# Side-chain replacements in a minibinder against an MJ1316 domain protein

The target was a bacterial protein containing an MJ1316 RNA cyclic group end recognition domain, and the sequence used may represent only one domain of it.

Target sequence: MIPIQDLINRIKWDEEFKRGEFKIGYYDRFKKDIIYVSFSEIDFVPENHFLFEMTDAQGEVHTIPLHRVRRVYKNEKLIWERRAQEILEECVVEDEDEIL

The binder was a helical miniprotein of 84 residues.

Starting design: SAAALAAIALRRARRFLRQARRLYEEIKSMSKEEKQKTLEMLAQDAMDIVQALKKHASKKDLRREKRRMRRLLFKILDIVKASQ

Co-folded model of the target and the binder:
Amino acid sequence: MIPIQDLINRIKWDEEFKRGEFKIGYYDRFKKDIIYVSFSEIDFVPENHFLFEMTDAQGEVHTIPLHRVRRVYKNEKLIWERRAQEILEECVVEDEDEIL
Amino acid sequence: SAAALAAIALRRARRFLRQARRLYEEIKSMSKEEKQKTLEMLAQDAMDIVQALKKHASKKDLRREKRRMRRLLFKILDIVKASQ
């Protein structure tokens, strides 16, 4: 799977790929489940590329770290996924700079 | 302050490890679905904590906490995978 930042850039700027309806599933720590939001309902933070904002049905704005994104759908088809094993391998095992 | 944020991240890591140890003792008795949800929760919490440690804590503290997390979480992962 490509990095989530690269996928988001394709959705924003690739004229052919961005055609369609995109949904992002992110992990909500309080609900302990994946919450889905349409890409059209989120805003990116120009000063911080590791965050996005979304407004819920009650009108409250939430700031979400990109590392909480677990799934991306295009036209109801899963095109990107980050599983628990992949999360663990990325965050607790891999960092050759830290070994040195 | 940067020192305060580092201390908060380290306390989160210690609390996380205590919770994960308790779940490790309970996890064999959970349903397949509960095991999977537990693993997903733990993986996300670990990622959140590692990101905070990378941002605020020393590299030495980060390596120590990641090593502790790795040892426990991969044991839990093995149990969950074996039950699926």

The target site combined an aromatic and basic patch (Y27, R29, H67, R68, R70), a largely nonpolar helical face (A84, I87, L88, C91, V92) and an acidic tail (E94, D95, D97, E98). The binder approached it mainly through its second and third helices. Nothing was assayed, so all structures and effects on binding are model predictions. Each mutant was made from, and compared with, the best design so far, here called the working design.

## Q51M + L73V

Next to the starting design, the Q51M + L73V mutant was predicted to bind far better. In the second helix, M51 lay against target H67 as glutamine had, but with a less polar side chain. In the third, V73 kept contact with target L88 and added V92, suggesting that a compact side chain suited this face. Binder K37 and E40 also formed salt bridges to target D33 and R71, respectively. The credit could not be divided, and both replacements entered the working design.

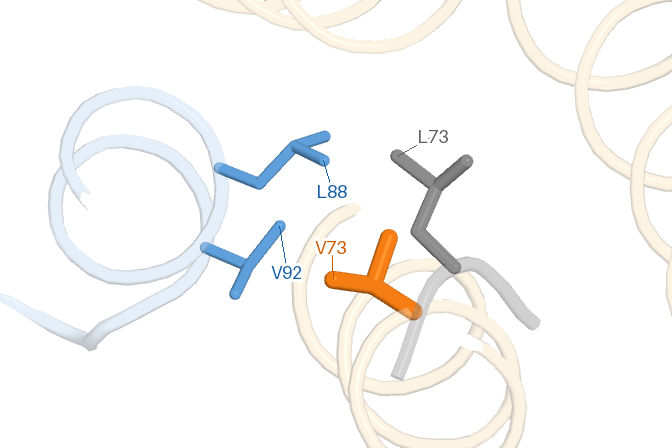
L73V beside target L88 and V92, with the old side chain in gray, the new one in orange and target residues in blue. Only one of the repeated predictions is pictured each time, with dashes for its possible hydrogen bonds; the description keeps to bonds found in a majority of the models.

## A20L + E40D

The A20L + E40D mutant was retained, with better predicted binding. Position 20, in the first helix, had no steady target contact as either residue. The shorter D40 gave up target I34, A84 and R71, but kept Y27 and the salt bridge to R70, adding a backbone hydrogen bond there. A closer polar fit may have helped, although leucine could have contributed through the binder's fold.

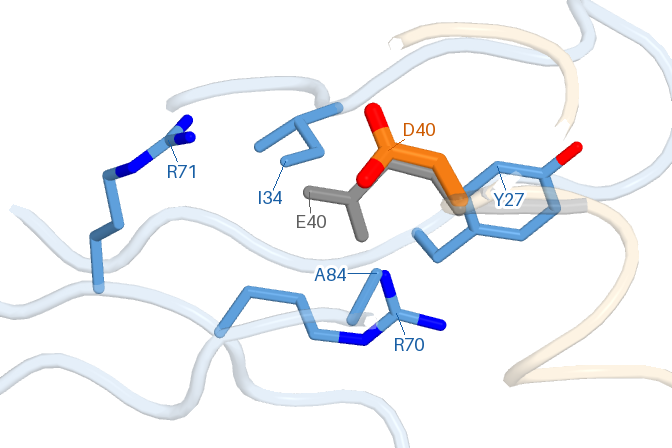
E40D with target Y27, I34, R70, R71 and A84.

## E65M + I79V

All told, the E65M + I79V mutant was predicted to bind about the same. Neither third-helix position engaged the target steadily, before or after, which probably explained the tolerance. The working design was unchanged.

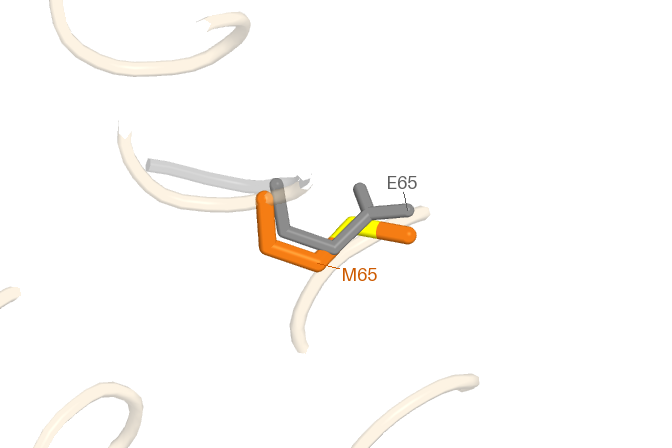
E65M, with no target residue near enough to be drawn.

## A43Y + K54R

The computation for A43Y + K54R indicated much weaker binding, with no reliable placement of the binder, and the mutant was discarded. A43 had nestled against target A84 and I87, while K54 paired with target D95. Arginine preserved the charge, so crowding by the large tyrosine ring seemed the likelier cause.

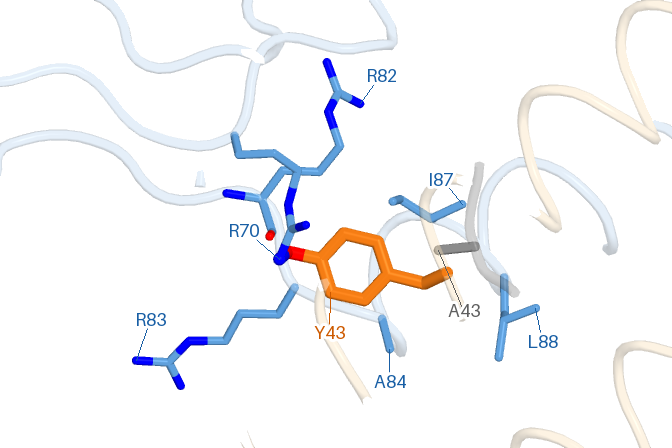
A43Y with target R70, R82, R83, A84, I87 and L88.

## M47H + R71K

M47H + R71K left predicted binding essentially as it was, and was not adopted. In the second helix, M47 had touched target H67, I87 and C91. Histidine kept only H67, now with a hydrogen bond, while binder D48 and M51 lost their contacts with that residue. The new bond may have offset these losses. Binder position 71 had no steady contact in either form.

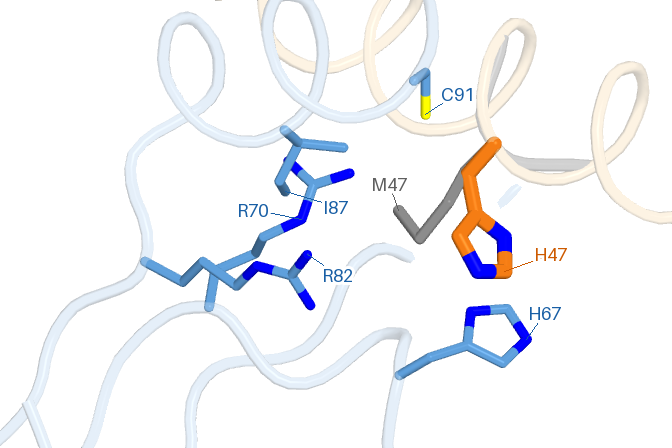
M47H with target H67, R70, R82, I87 and C91.

## Q19E + M47I + R70K + F74Y

Relative to the working design, the Q19E + M47I + R70K + F74Y mutant was predicted to bind better, and all its replacements were carried forward. I47 preserved the contacts with target H67, I87 and C91 using a stiffer, branched side chain. K70 stayed against target V92 without arginine's hydrogen bond to its backbone, and Y74 kept target E89 but left V92, which binder M69 now reached. Position 19 remained away from the interface. The contacts did not clearly explain the gain.

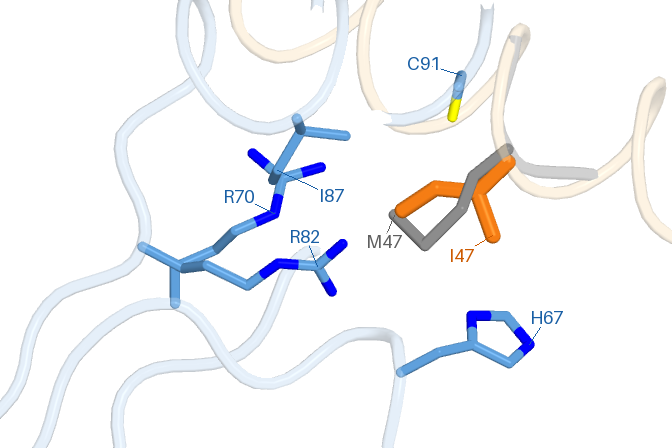
M47I with target H67, R70, R82, I87 and C91.

## L20A + Q44M + I47M + Y74F

The L20A + Q44M + I47M + Y74F mutant was dropped, its predicted binding being far worse. Binder Q44 had hydrogen-bonded to target H67 and R70 and made a backbone hydrogen bond with R29. Methionine still lay among Y27, R29 and R68 but formed none of those bonds, a plausible source of the decline. The other replacements undid parts of earlier gains and may have shared responsibility, although M47 kept the same partners and F74 regained target V92.

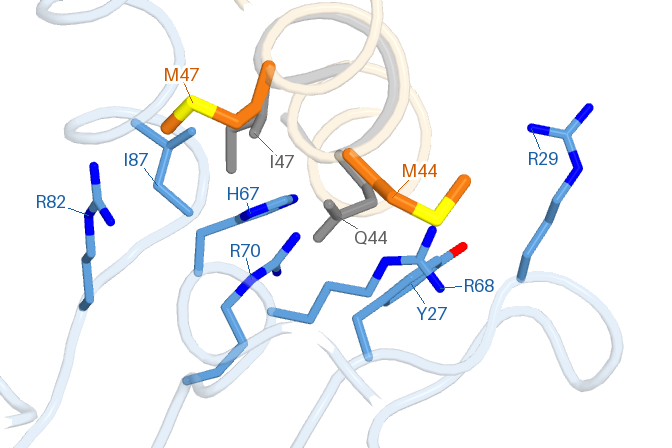
Q44M and I47M with target Y27, R29, H67, R68, R70, R82 and I87.

## D40W + I47L

Overall, the D40W + I47L mutant was predicted to bind much more weakly and was set aside. Tryptophan spread across target R70, R82, A84 and I87, but surrendered aspartate's salt bridge and backbone hydrogen bond to R70. L47 lost target I87, and the links from binder K37 to target D33 and from Q44 to H67 disappeared. Added bulk apparently did not compensate for the lost polar pairing.

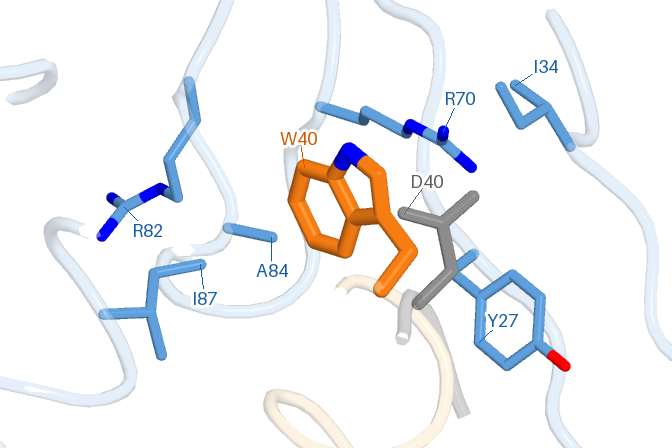
D40W with target Y27, I34, R70, R82, A84 and I87.

## H56Y + V73L

Weaker binding was computed for H56Y + V73L, which was rejected. Position 56 made no steady contact as either residue. L73 touched target L88 as valine had, but binder V50 lost target C91 and M69 lost V92. The longer leucine may have shifted the helices, consistent with the earlier gain that accompanied L73V.

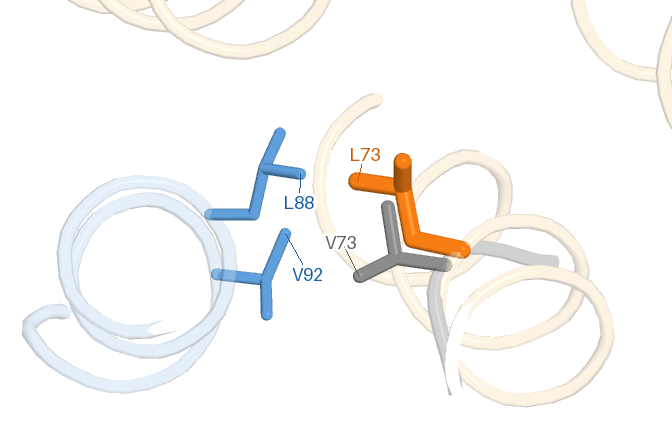
V73L with target L88 and V92.

## K59W + L62I + R67P + V73A

K59W + L62I + R67P + V73A greatly weakened predicted binding, yielded no dependable complex and was abandoned. In the third helix, K59 had grazed target D97, L62 had rested on E98, R67 had paired with E94 and V73 had covered L88. Proline removed a positive charge and probably disrupted the helix, though the other replacements could not be excluded.

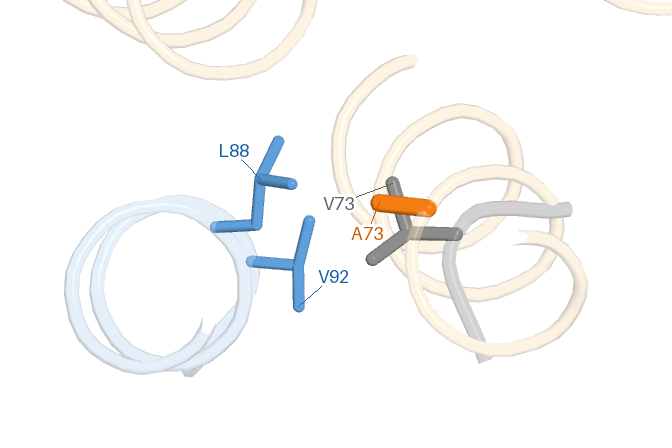
V73A near target L88 and V92, with the mutant laid onto the earlier design's pose.

## K37N + D45P + D48N + K66F

Compared with the working design, the K37N + D45P + D48N + K66F mutant was predicted to bind far worse and was not kept. Its position on the target was uncertain. Every replacement removed a salt-bridging charge: K37 had paired with target D33, D45 and D48 with R29, and K66 with E98. A proline within the second helix probably compounded the damage.

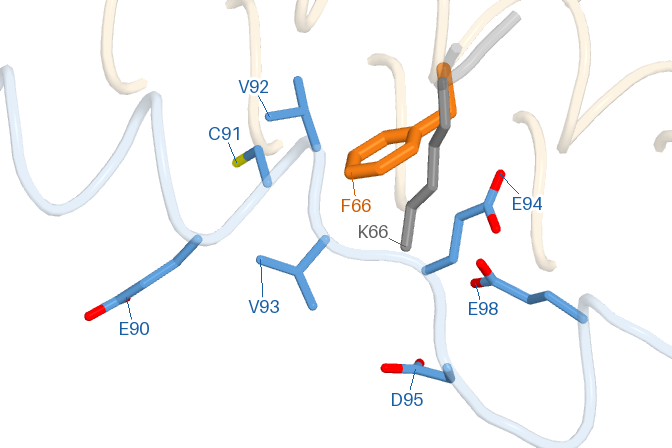
K66F near target E90, C91, V92, V93, E94, D95 and E98, with the mutant superposed on the earlier design's pose.

## A43L + K70L

The A43L + K70L mutant was discarded, with far poorer predicted binding and no trustworthy binding geometry. Binder K70 had lain against target V92, a contact that leucine might in principle have supplied. As with tyrosine, enlarging A43 accompanied loss of a defined complex, suggesting little room beside target A84 and I87.

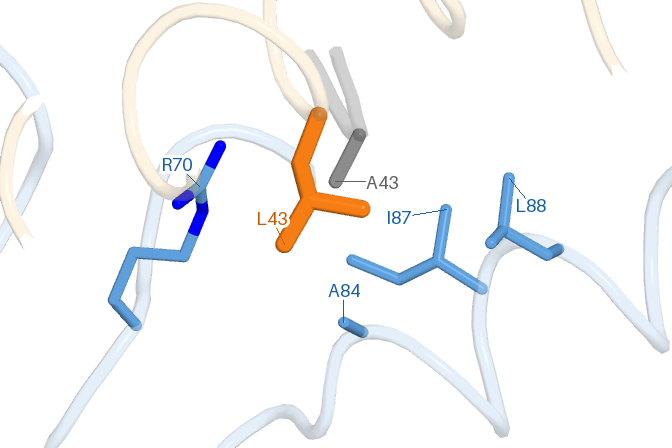
A43L with target R70, A84, I87 and L88.

## K59G + L62A + K66G + R67Q

On balance, the K59G + L62A + K66G + R67Q mutant was expected to bind more weakly, and was not pursued. A62 and G66 lost target E98 and merely brushed V93, whose backbone K66 had hydrogen-bonded. Q67 touched target E94 without a salt bridge, and G59 made no steady contact. The third helix had thus shed charges complementary to the acidic tail, and the glycines may also have loosened it.

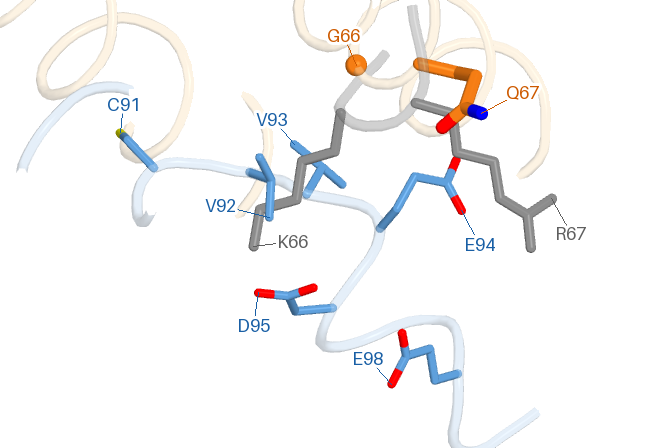
K66G and R67Q with target C91, V92, V93, E94, D95 and E98.

## K37F + I47W

For K37F + I47W the model gave much weaker binding, and the working design stood. F37 exchanged the salt bridge to target D33 for contact with K32. W47 kept isoleucine's partners, added target E90 and hydrogen-bonded to H67, but binder Q44 lost its bond to target R70 and M51 left H67. The large ring may have displaced its neighbours.

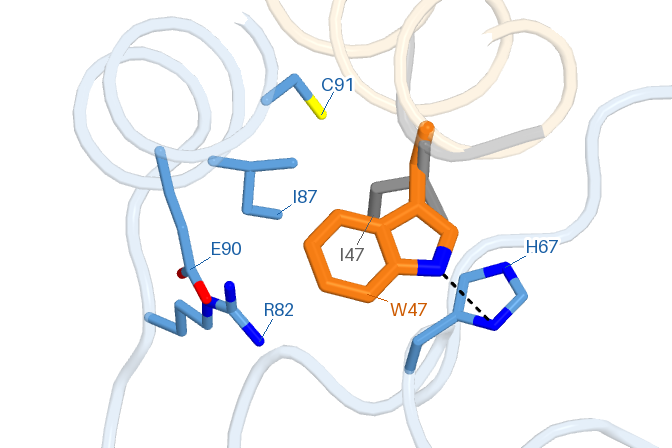
I47W with target H67, R82, I87, E90 and C91.

## D40E + I47M + K70R + I79V

The predicted effect of D40E + I47M + K70R + I79V was to weaken binding, so none was adopted. E40 recovered target I34, A84 and R71 but lost the backbone hydrogen bond to R70. M47 kept the same partners, binder R70 regained its bond to the backbone of target V92, and position 79 stayed out of contact. Since I79V had appeared harmless, the reversions at 40, 47 and 70 were the likelier causes, despite their wider contacts.

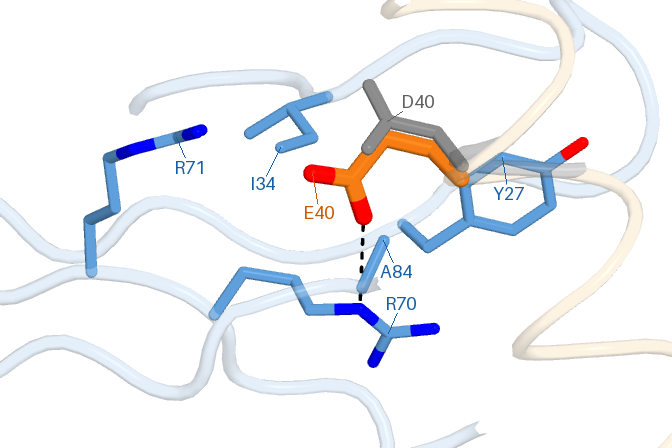
D40E with target Y27, I34, R70, R71 and A84.

## D45L + K70R

Next to the working design, the D45L + K70R mutant was predicted to bind about equally well and did not replace it. L45 lost the salt bridge to target R29, while binder R70 again hydrogen-bonded to the backbone of target V92. Either these effects cancelled or both were minor, perhaps because binder D48 still paired with R29.

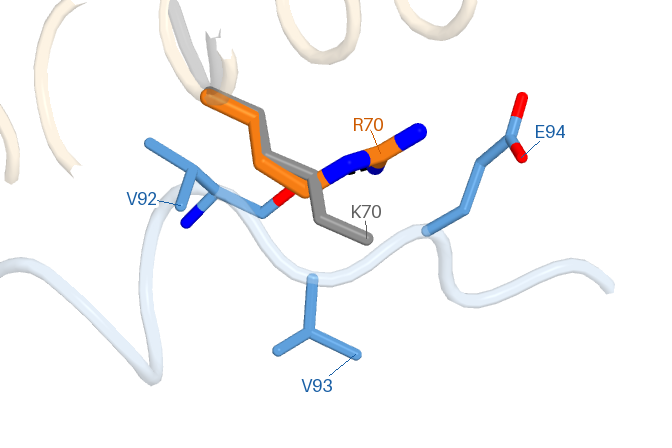
K70R with target V92, V93 and E94.

## Q44E + K66N

The Q44E + K66N mutant was rejected, with a large loss of predicted binding. E44 formed salt bridges to target R68 and R70 in place of glutamine's hydrogen bonds. Unlike glutamine, glutamate cannot donate a side-chain hydrogen bond, and its charge may have been costly to bury. N66 lost the salt bridge to target E98 and the bond to the V93 backbone, only skimming C91, V92 and V93. Either replacement could have been responsible.

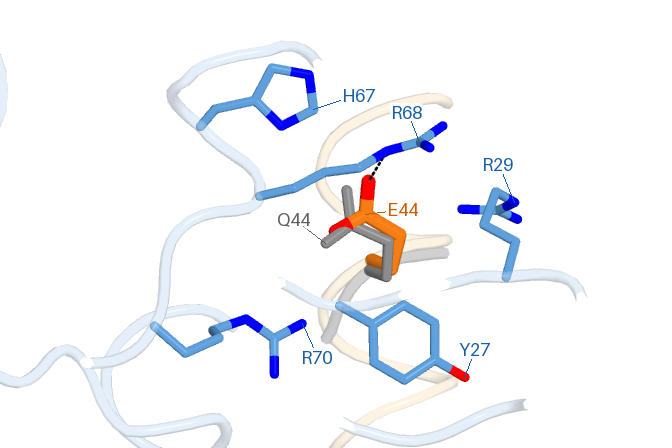
Q44E with target Y27, R29, H67, R68 and R70.

## I47V + K70T

All told, the I47V + K70T mutant was predicted to bind much more weakly and was not retained. V47 touched target C91 but no longer reached H67 or I87. T70 stayed against target V92 and hydrogen-bonded to its backbone, though without lysine's charge. The loss of H67, which every other residue modelled at 47 had contacted, offered a possible explanation, but threonine may also have destabilised the helix.

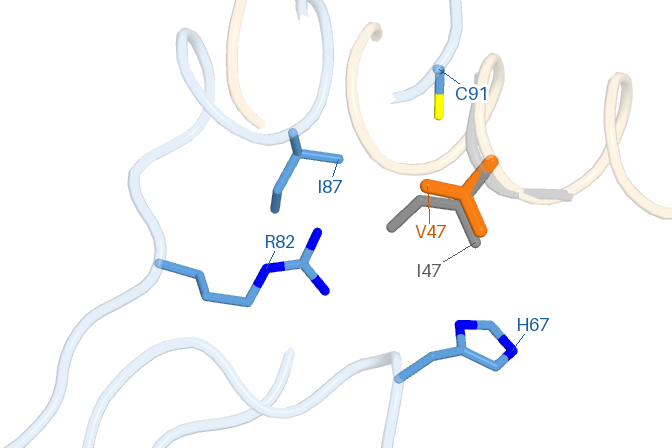
I47V with target H67, R82, I87 and C91.

## The final design

The best design carried Q19E + A20L + E40D + M47I + Q51M + R70K + L73V + F74Y. It was predicted to bind far better than the starting design, with a confidently modelled interface.

Final design: SAAALAAIALRRARRFLRELRRLYEEIKSMSKEEKQKTLDMLAQDAIDIVMALKKHASKKDLRREKRRMKRLVYKILDIVKASQ

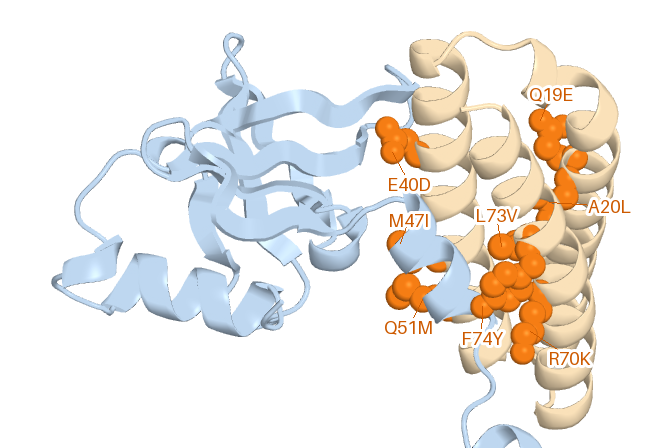
The whole final complex, with the target in pale blue, the binder in pale orange and side chains that differ from the start as orange spheres.

## What the target wants from a binder

Because replacements were always made together, these preferences remained inferences. In the binder's second helix, the predictions favored a short acid at 40 against target R70, alanine at 43 against A84 and I87, and a neutral, hydrogen-bonding glutamine at 44 among R29, H67 and R70. Position 47 was best served by a medium-sized side chain reaching target H67, preferably isoleucine, with methionine nearby at 51. Binder K37, D48 and K54 supplied charges complementary to target D33, R29 and D95, whereas D45 appeared dispensable, at least alongside K70R.

In the third helix, the predictions favored valine at 73 against target L88, lysine or arginine at 70 beside V92, and long basic residues at 66 and 67 facing E98 and E94. Tyrosine at 74, against target E89, belonged to a favorable combination. They disfavored enlarging position 43, placing tryptophan at 40 or 47, shortening 47 to valine, replacing Q44 or K66, and introducing proline or glycine into the contacting helices.